Mutating an antibody Fv against a winged helix-turn-helix protein

A tryptophan stands out on the largely helical site of this target, a winged helix-turn-helix domain-containing protein from Bacteroidales. Every structure here is a prediction, and every effect on binding is judged from a computed interface rather than measured.

Target sequence: MKEKIGTNAGIIWTYLDAEGSKSLKEIKKACKLTEKDMYAALGWLAREGKIAFNELKDDLQVVLL

Starting Fv: VH: QVQLVQSGAEVKKPGASVKVSCKAFGYTFTDYNIHWVRQAPGQGLEWVGWISPILNKTNYAQKFQGRVTMTRDTSISTAYMELSRLRSDDTAVYYCARNKLGGRYFDIWGQGTMVTVSS VL: DIQMTQSPSSVSASVGDRVTIACRASESIGDDLNWYQQRPGKAPQLLIYAASSLQSGVPSRFSGSGSGTDFTLTINSLQPEDFATYYCQQNRNGLATFGGGTKLEIK

Co-folded model of the target and the binder:
Amino acid sequence: MKEKIGTNAGIIWTYLDAEGSKSLKEIKKACKLTEKDMYAALGWLAREGKIAFNELKDDLQVVLL
Amino acid sequence: QVQLVQSGAEVKKPGASVKVSCKAFGYTFTDYNIHWVRQAPGQGLEWVGWISPILNKTNYAQKFQGRVTMTRDTSISTAYMELSRLRSDDTAVYYCARNKLGGRYFDIWGQGTMVTVSS
Amino acid sequence: DIQMTQSPSSVSASVGDRVTIACRASESIGDDLNWYQQRPGKAPQLLIYAASSLQSGVPSRFSGSGSGTDFTLTINSLQPEDFATYYCQQNRNGLATFGGGTKLEIK
Repeated sequence: MKEKIGTNAGIIWTYLDAEGSKSLKEIKKACKLTEKDMYAALGWLAREGKIAFNELKDDLQVVLL
Repeated sequence: QVQLVQSGAEVKKPGASVKVSCKAFGYTFTDYNIHWVRQAPGQGLEWVGWISPILNKTNYAQKFQGRVTMTRDTSISTAYMELSRLRSDDTAVYYCARNKLGGRYFDIWGQGTMVTVSS
Repeated sequence: DIQMTQSPSSVSASVGDRVTIACRASESIGDDLNWYQQRPGKAPQLLIYAASSLQSGVPSRFSGSGSGTDFTLTINSLQPEDFATYYCQQNRNGLATFGGGTKLEIK
């Protein structure tokens, strides 16, 4: 569980570093994660202070800090 | 023992292509990105590009766009770099190196593969 | 693209000397600066990551400092095995660049 969450956080971070800020929908699709696994990994990155969120109309944008 | 082992030296003529392999040992291949870095004789290090095996995503230095292709085979923990339309100034040692997903530094390097392009 | 400039391109020094090598980024990279050592005929090896963090197994005579655009590698009390070429490197936005290198030669 913890190892899986950390690995998924690294995948998302690598994607965002290469591509810039992305919506949750884009992250889920590109990283090929379930919604649950994506949110757990985003929680990991947020706790580490690695990301912030901007509100969109129907989604959130994730920004690498 | 964590290591990256590269394919052997290649001698090519101008206009040909070369494909260099980089096989990973002792770690989970998909937890790391693979970068390719070359060094012409007597010169500094030049970044060529990278591939993320888990994402199957690549980025190439602008200089190599259109001539380089990076691929991987996760079933044998191997990354590949193919450089086409070779010219004499592509003569260099080509290294692979890994960086952990979520990080930025290259902690393990392959031994290098000499590619010589001569007419 | 972020350009990395190293100085000097070469330096002559004796065993026991203190040597400082500079690296400048064309824009701020925070502390995302790495240093590599390359001995003749060998692959590069990581010395320092995140500007000042020593890689496991690297002697404490090596140190890194700096942030933003200006970075320094310092080698205290040079040993014979330290005569090599040193490269700085950044890896932001999915694009990596190396400095031109600094060759450290025995005087």

Numbering runs sequentially along each chain, without an antibody scheme. Binder residues are marked VH or VL, and all others belong to the target. Each trial is made on the incumbent, the best design so far, and compared with it.

Can I order phenylalanine in place of VL Asn93 without worrying about losing binding? No, predicted binding drops sharply. This CDR-L3 asparagine makes a backbone hydrogen bond to Asp17, whereas the variant cannot be placed reliably on the target. A bulky ring may disturb the loop shape that presents the backbone to the carboxylate. The starting design remains the incumbent.

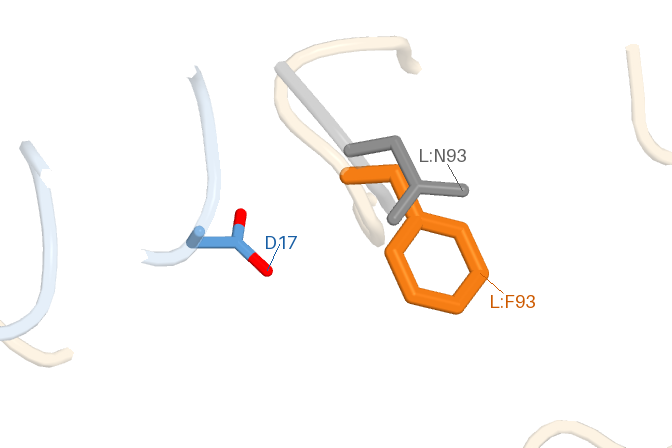
Phenylalanine in place of VL Asn93 is shown with Asp17, with the old side chain gray, the new one orange and the target blue. Here and below, any dashes link polar atoms that lie close in one sampled model; the text counts only contacts that most of the models share.

Could methionine in place of VH Leu55, with lysine in place of VL Gly94, cost the binder some of its grip? Yes, the modelled grip loosens greatly. The CDR-H2 leucine rests against Ile11, Tyr15 and Cys31, and the CDR-L3 glycine bonds through its backbone to Asp17. With both patches altered, no dependable binding mode emerges, and neither mutation can be blamed alone.

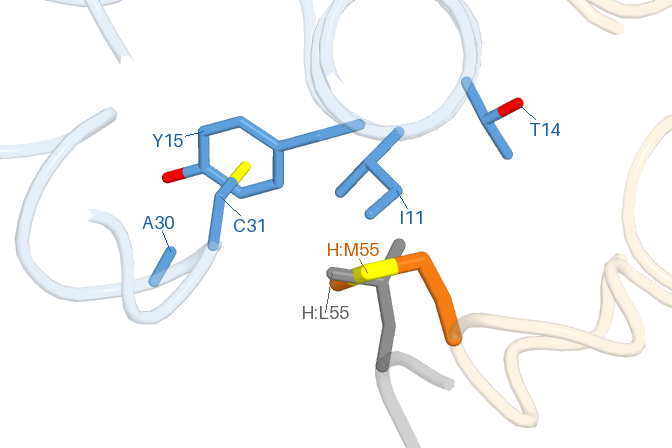
Methionine in place of VH Leu55 is shown with Ile11, Tyr15 and Cys31.

Does arginine in place of VH Leu55 enhance binding? No, it greatly reduces predicted binding. The leucine's packing gives way to an uncertain placement of the whole Fv. A charged group probably suits the largely nonpolar patch around Ile11 and Cys31 poorly.

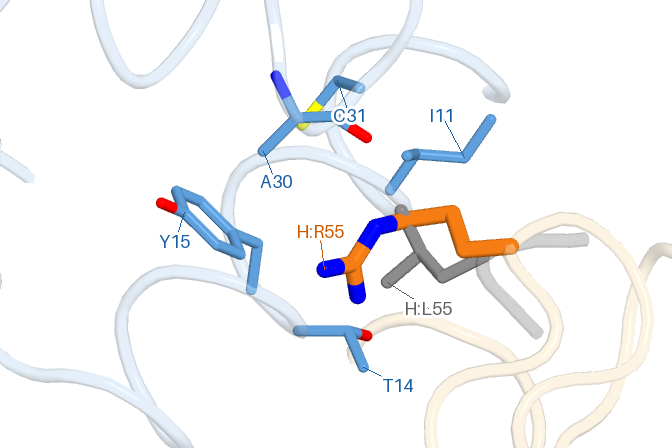
Arginine in place of VH Leu55 is laid onto the earlier design's pose, beside Ile11, Tyr15 and Cys31.

Could you check whether proline in place of VH Asn33 gives the target a stronger partner than the incumbent? No, the predicted partner is far weaker. The CDR-H1 asparagine only grazes Thr14, yet the variant has no convincing fit. Proline restricts the backbone and removes its amide hydrogen, so it may distort the loop.

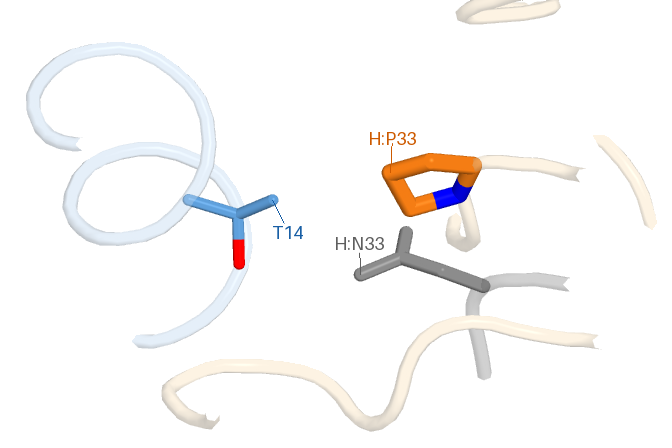
Proline in place of VH Asn33 is shown with Thr14.

If glycine in place of VH Asn59 were adopted, would it be worth keeping? No, computed binding declines steeply. The asparagine just brushes Ala18, and without it the Fv's position becomes uncertain. So light a contact hardly explains the loss, though glycine's flexibility might unsettle CDR-H2.

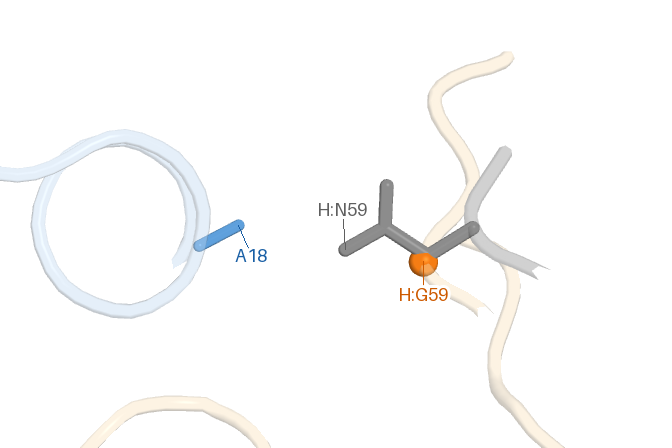
Glycine in place of VH Asn59 is shown with Ala18.

With threonine in place of VH Gly103, would you call the result a stronger or weaker binder? Stronger, by prediction. Both residues make only glancing contact with Trp13, so the contacts offer no explanation. Threonine may limit the freedom of CDR-H3 and help hold its binding shape. This variant becomes the incumbent.

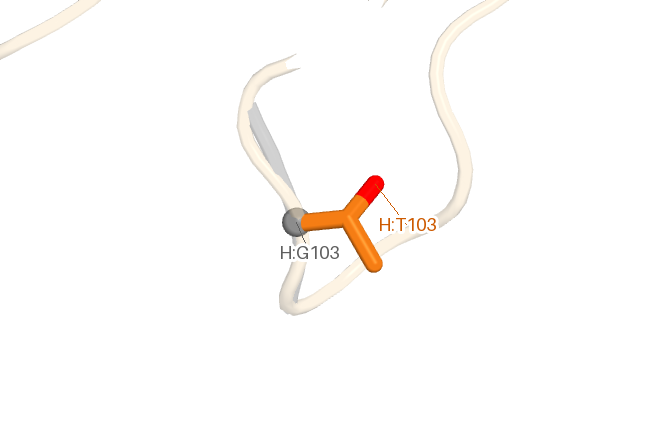
Threonine in place of VH Gly103 is shown with no target residue close enough to draw.

Can I order tryptophan in place of VL Asn91 without risking binding? No, binding is expected to fall a long way. The CDR-L3 asparagine scarcely reaches Asp17, while tryptophan hydrogen-bonds to it, and VH Leu101 gains packing against Ile11. However, VL Asn93 and VL Gly94 lose their backbone bonds to Asp17. The large ring seems to displace a better arrangement than it supplies.

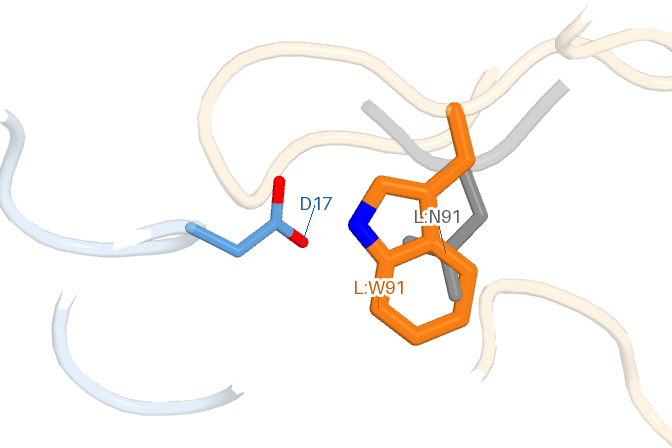
Tryptophan in place of VL Asn91 is shown with Asp17.

Could lysine in place of VH Asp31 cost the binder some grip? No, the predicted grip stays about as before. The CDR-H1 aspartate skims Thr7, while lysine lies against it and forms a salt bridge with Glu3. The cost of desolvating and ordering a flexible side chain may cancel the gain. The incumbent keeps its aspartate.

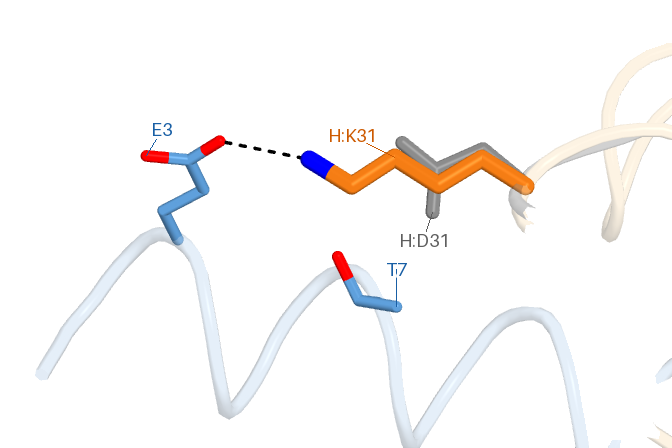
Lysine in place of VH Asp31 is shown with Glu3 and Thr7.

Does valine in place of VH Asn33 enhance binding? No, computed binding is essentially unaltered. Valine meets Thr14 as lightly as asparagine does. VH Trp50 loses its packing against Thr14 and VH Leu55 against Tyr15, apparently at little net cost. The incumbent stays as it is.

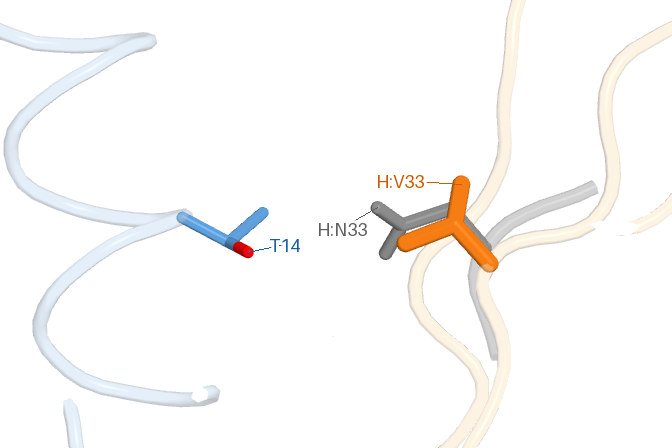
Valine in place of VH Asn33 is shown with Thr14.

Could you check whether methionine in place of VH Gly102 gives the target a stronger partner? No, a much weaker one is predicted. The CDR-H3 glycine's backbone hydrogen bond to Thr14 is exchanged for packing against Ala9, Gly10, Trp13, Leu45 and Lys50. Meanwhile VH Trp50 loses Ala18, VH Leu55 loses Tyr15 and VH Leu101 loses Thr14. Making room for the side chain probably shifts the binder off its close fit to the helix.

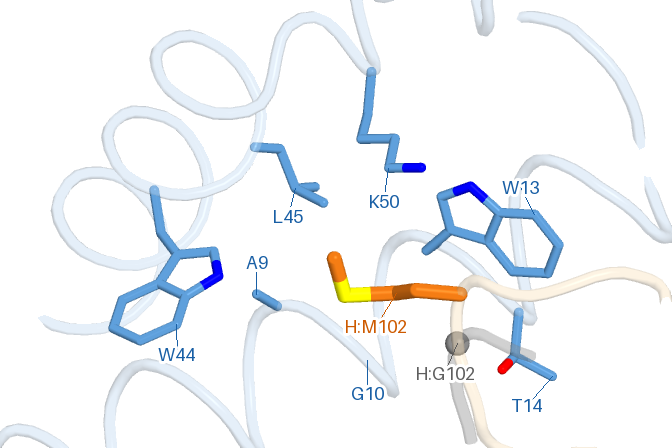
Methionine in place of VH Gly102 is shown with Ala9, Gly10, Trp13, Thr14, Leu45 and Lys50.

Would arginine in place of VL Gly94 be worth keeping? No, modelled binding declines severely. Arginine forms a salt bridge with Asp17 and leans on Ala18, but the glycine's backbone bond to Asp17 is gone. This turn may need glycine's conformational freedom, which would also fit the earlier paired trial with lysine here.

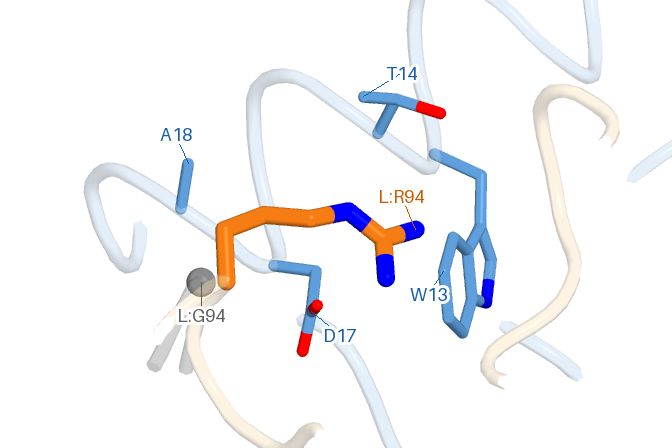
Arginine in place of VL Gly94 is shown with Trp13, Thr14, Asp17 and Ala18.

With serine in place of VH Asn33 and asparagine in place of VH Leu101, is the binder stronger or weaker? Weaker, as computed. Serine keeps the faint contact with Thr14. In CDR-H3, leucine covers Gly10 and Thr14, whereas asparagine covers Gly10 and Ile11, and VH Gly102 gains a backbone-to-backbone hydrogen bond with Gly10. Burying a polar amide on this nonpolar surface may be costly, but the mutations are not tested separately.

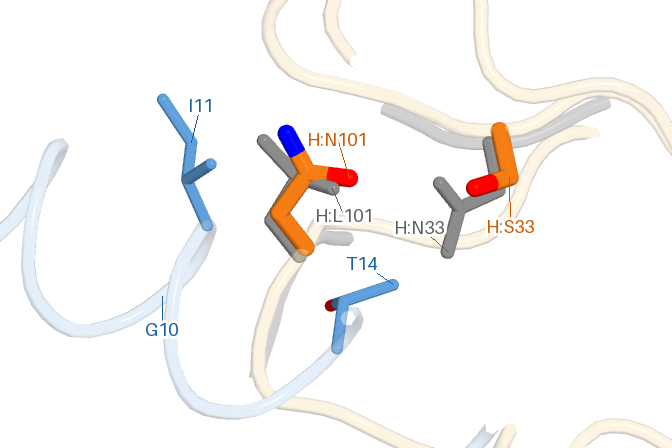
Asparagine in place of VH Leu101 and serine in place of VH Asn33 are shown with Gly10, Ile11 and Thr14.

Can I order asparagine in place of VH Lys57 without worrying about binding? No, binding is predicted to drop. The CDR-H2 lysine lies along Glu19 and forms a salt bridge with it, while the shorter, neutral asparagine finds no lasting contact. VH Trp50 also loses Thr14 and Ala18, and VH Leu55 loses Tyr15, suggesting that the charge pair anchors the loop.

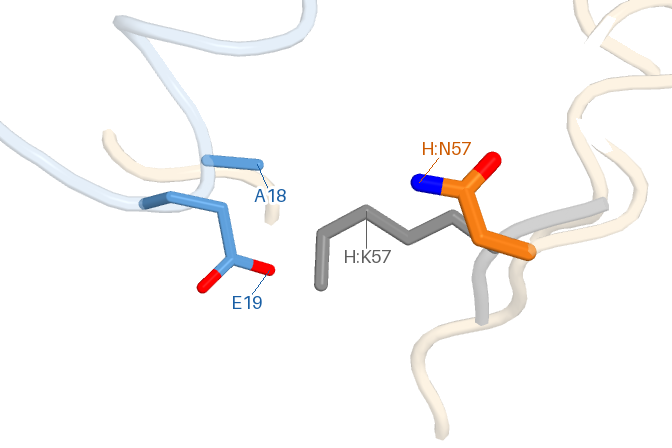
Asparagine in place of VH Lys57 is shown with Ala18 and Glu19.

Could asparagine in place of VL Arg92, with tryptophan in place of VL Asn93, cost some grip? Yes, the predicted grip loosens drastically. In the incumbent, VL Arg92 grazes Asp17 and VL Asn93 makes a backbone bond to it, but the variant has no trustworthy placement. This echoes the phenylalanine trial at VL position 93, although removing a positive charge near Asp17 may also contribute.

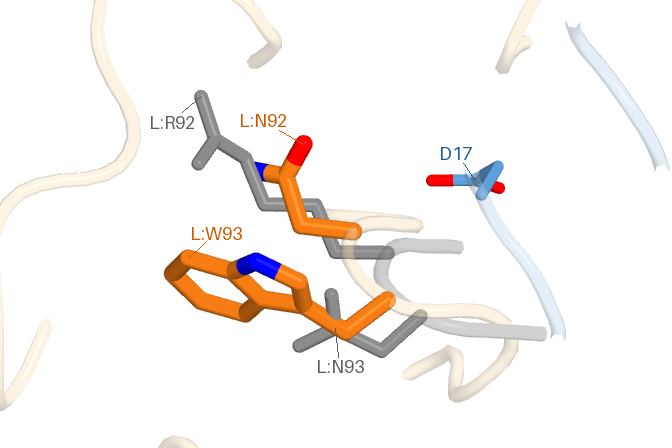
Tryptophan in place of VL Asn93 and asparagine in place of VL Arg92 are shown with Asp17.

Does leucine in place of VH Ser52 enhance binding? Yes, it enhances predicted binding. The CDR-H2 serine has no consistent target contact, while leucine just reaches Thr14. VH Leu55 trades Tyr15 for Lys32, VH Leu101 gains Ile11, and VH Trp50 loses Thr14. Leucine may fill space between the loops and settle its neighbours more favorably. It joins VH Thr103 in the incumbent.

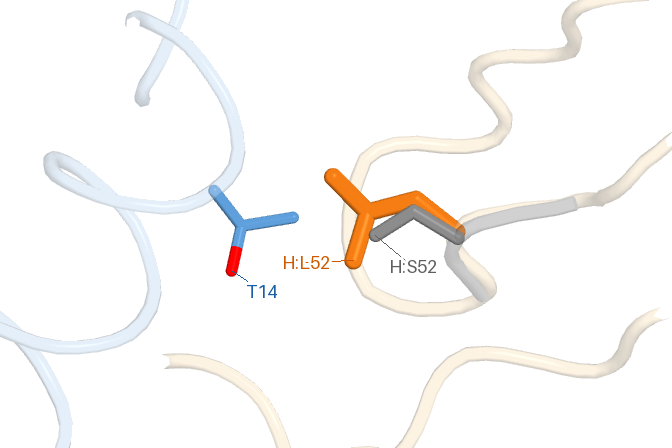
Leucine in place of VH Ser52 is shown with Thr14.

Could you check whether isoleucine in place of VH Leu55, with arginine in place of VH Thr103, makes a stronger partner? No, the modelled partner is weaker. Isoleucine keeps the leucine's contacts with Ile11, Cys31 and Lys32 and adds a backbone hydrogen bond to Lys32, while VH Asp31 gains a hydrogen bond to Thr7. Where threonine brushes Trp13, however, arginine brings positive charge near Lys50. Repulsion is a plausible cause, though neither mutation is isolated.

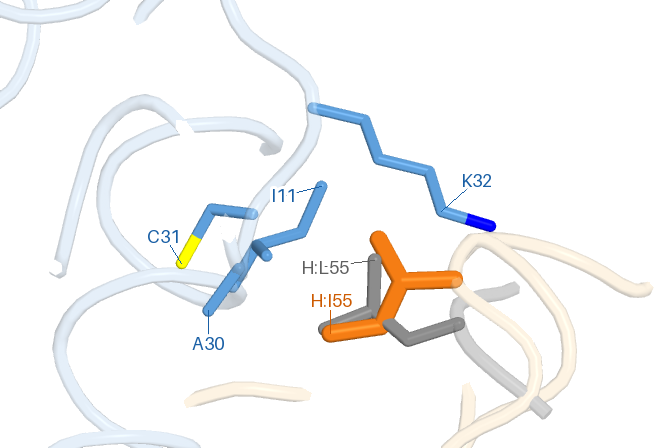
Isoleucine in place of VH Leu55 is shown with Ile11, Ala30, Cys31 and Lys32.

Would valines in place of both VH Asn33 and VH Leu101 be worth keeping? Yes, computed binding improves. VH position 33 still only skims Thr14. VH Val101 keeps Gly10 and Ile11 but releases Thr14, VH Gly102 gains a bond to the backbone of Gly10, and VH Asp31 comes near the like-charged Glu3. The Gly10 bond also appears in the weaker serine and asparagine variant, so nonpolar character may make the difference. VH Val33 alone changes little on an earlier incumbent, which points toward VH Val101 without excluding cooperation. Both valines are carried forward.

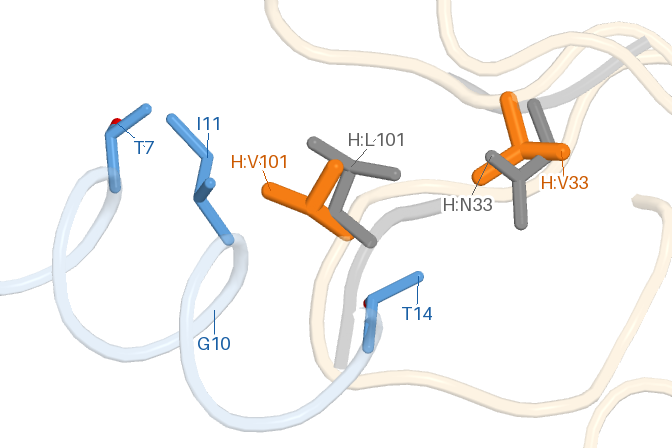
Valines in place of VH Leu101 and VH Asn33 are shown with Thr7, Gly10, Ile11 and Thr14.

With glycine in place of VH Tyr105, would you call the binder stronger or weaker? Far weaker, by prediction. Neither residue holds a persistent contact with the target, so the cause appears indirect. The ring may brace CDR-H3 or its packing against VL. The incumbent keeps its tyrosine.

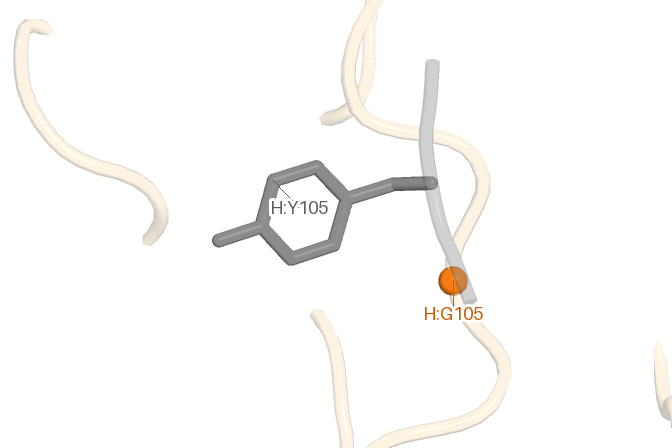
Glycine in place of VH Tyr105 is shown with no target residue near enough to draw.

The best design overall carries VH Val33, VH Leu52, VH Val101 and VH Thr103, with VL unchanged. It is predicted to bind far better than the starting design, through a confidently modelled interface.

Final Fv: VH: QVQLVQSGAEVKKPGASVKVSCKAFGYTFTDYVIHWVRQAPGQGLEWVGWILPILNKTNYAQKFQGRVTMTRDTSISTAYMELSRLRSDDTAVYYCARNKVGTRYFDIWGQGTMVTVSS VL: DIQMTQSPSSVSASVGDRVTIACRASESIGDDLNWYQQRPGKAPQLLIYAASSLQSGVPSRFSGSGSGTDFTLTINSLQPEDFATYYCQQNRNGLATFGGGTKLEIK

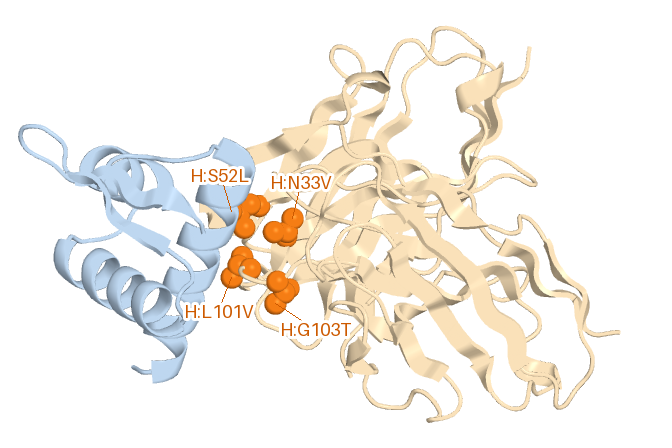
The final complex shows the target in pale blue and the binder in pale orange, with side chains that differ from the start as orange spheres.

The predictions favor a binder that brings its backbone close to the target helix. VH Gly102 bonds to Gly10 and Thr14, while VL Asn93 and VL Gly94 hold Asp17. Positive side chains meet the acids: VH Lys57 pairs with Glu19, and VH Arg104 pairs with Asp17 while resting on Trp13. Nonpolar side chains supply the packing, with VH Ile54, VH Leu55 and VH Val101 around Ile11, and VH Trp50 on Ala18. Behind these contacts, the favored VH residues are leucine at 52, threonine at 103 and tyrosine at 105, with valine accepted at 33.

The predictions argue against bulky residues at VL 91 and 93, long side chains replacing VL Gly94 or VH Gly102, proline at VH 33, glycine at VH 59 or 105, and arginine at VH 55 or possibly VH 103. They favor preserving the backbone hydrogen bonds over trading them for new side-chain contacts.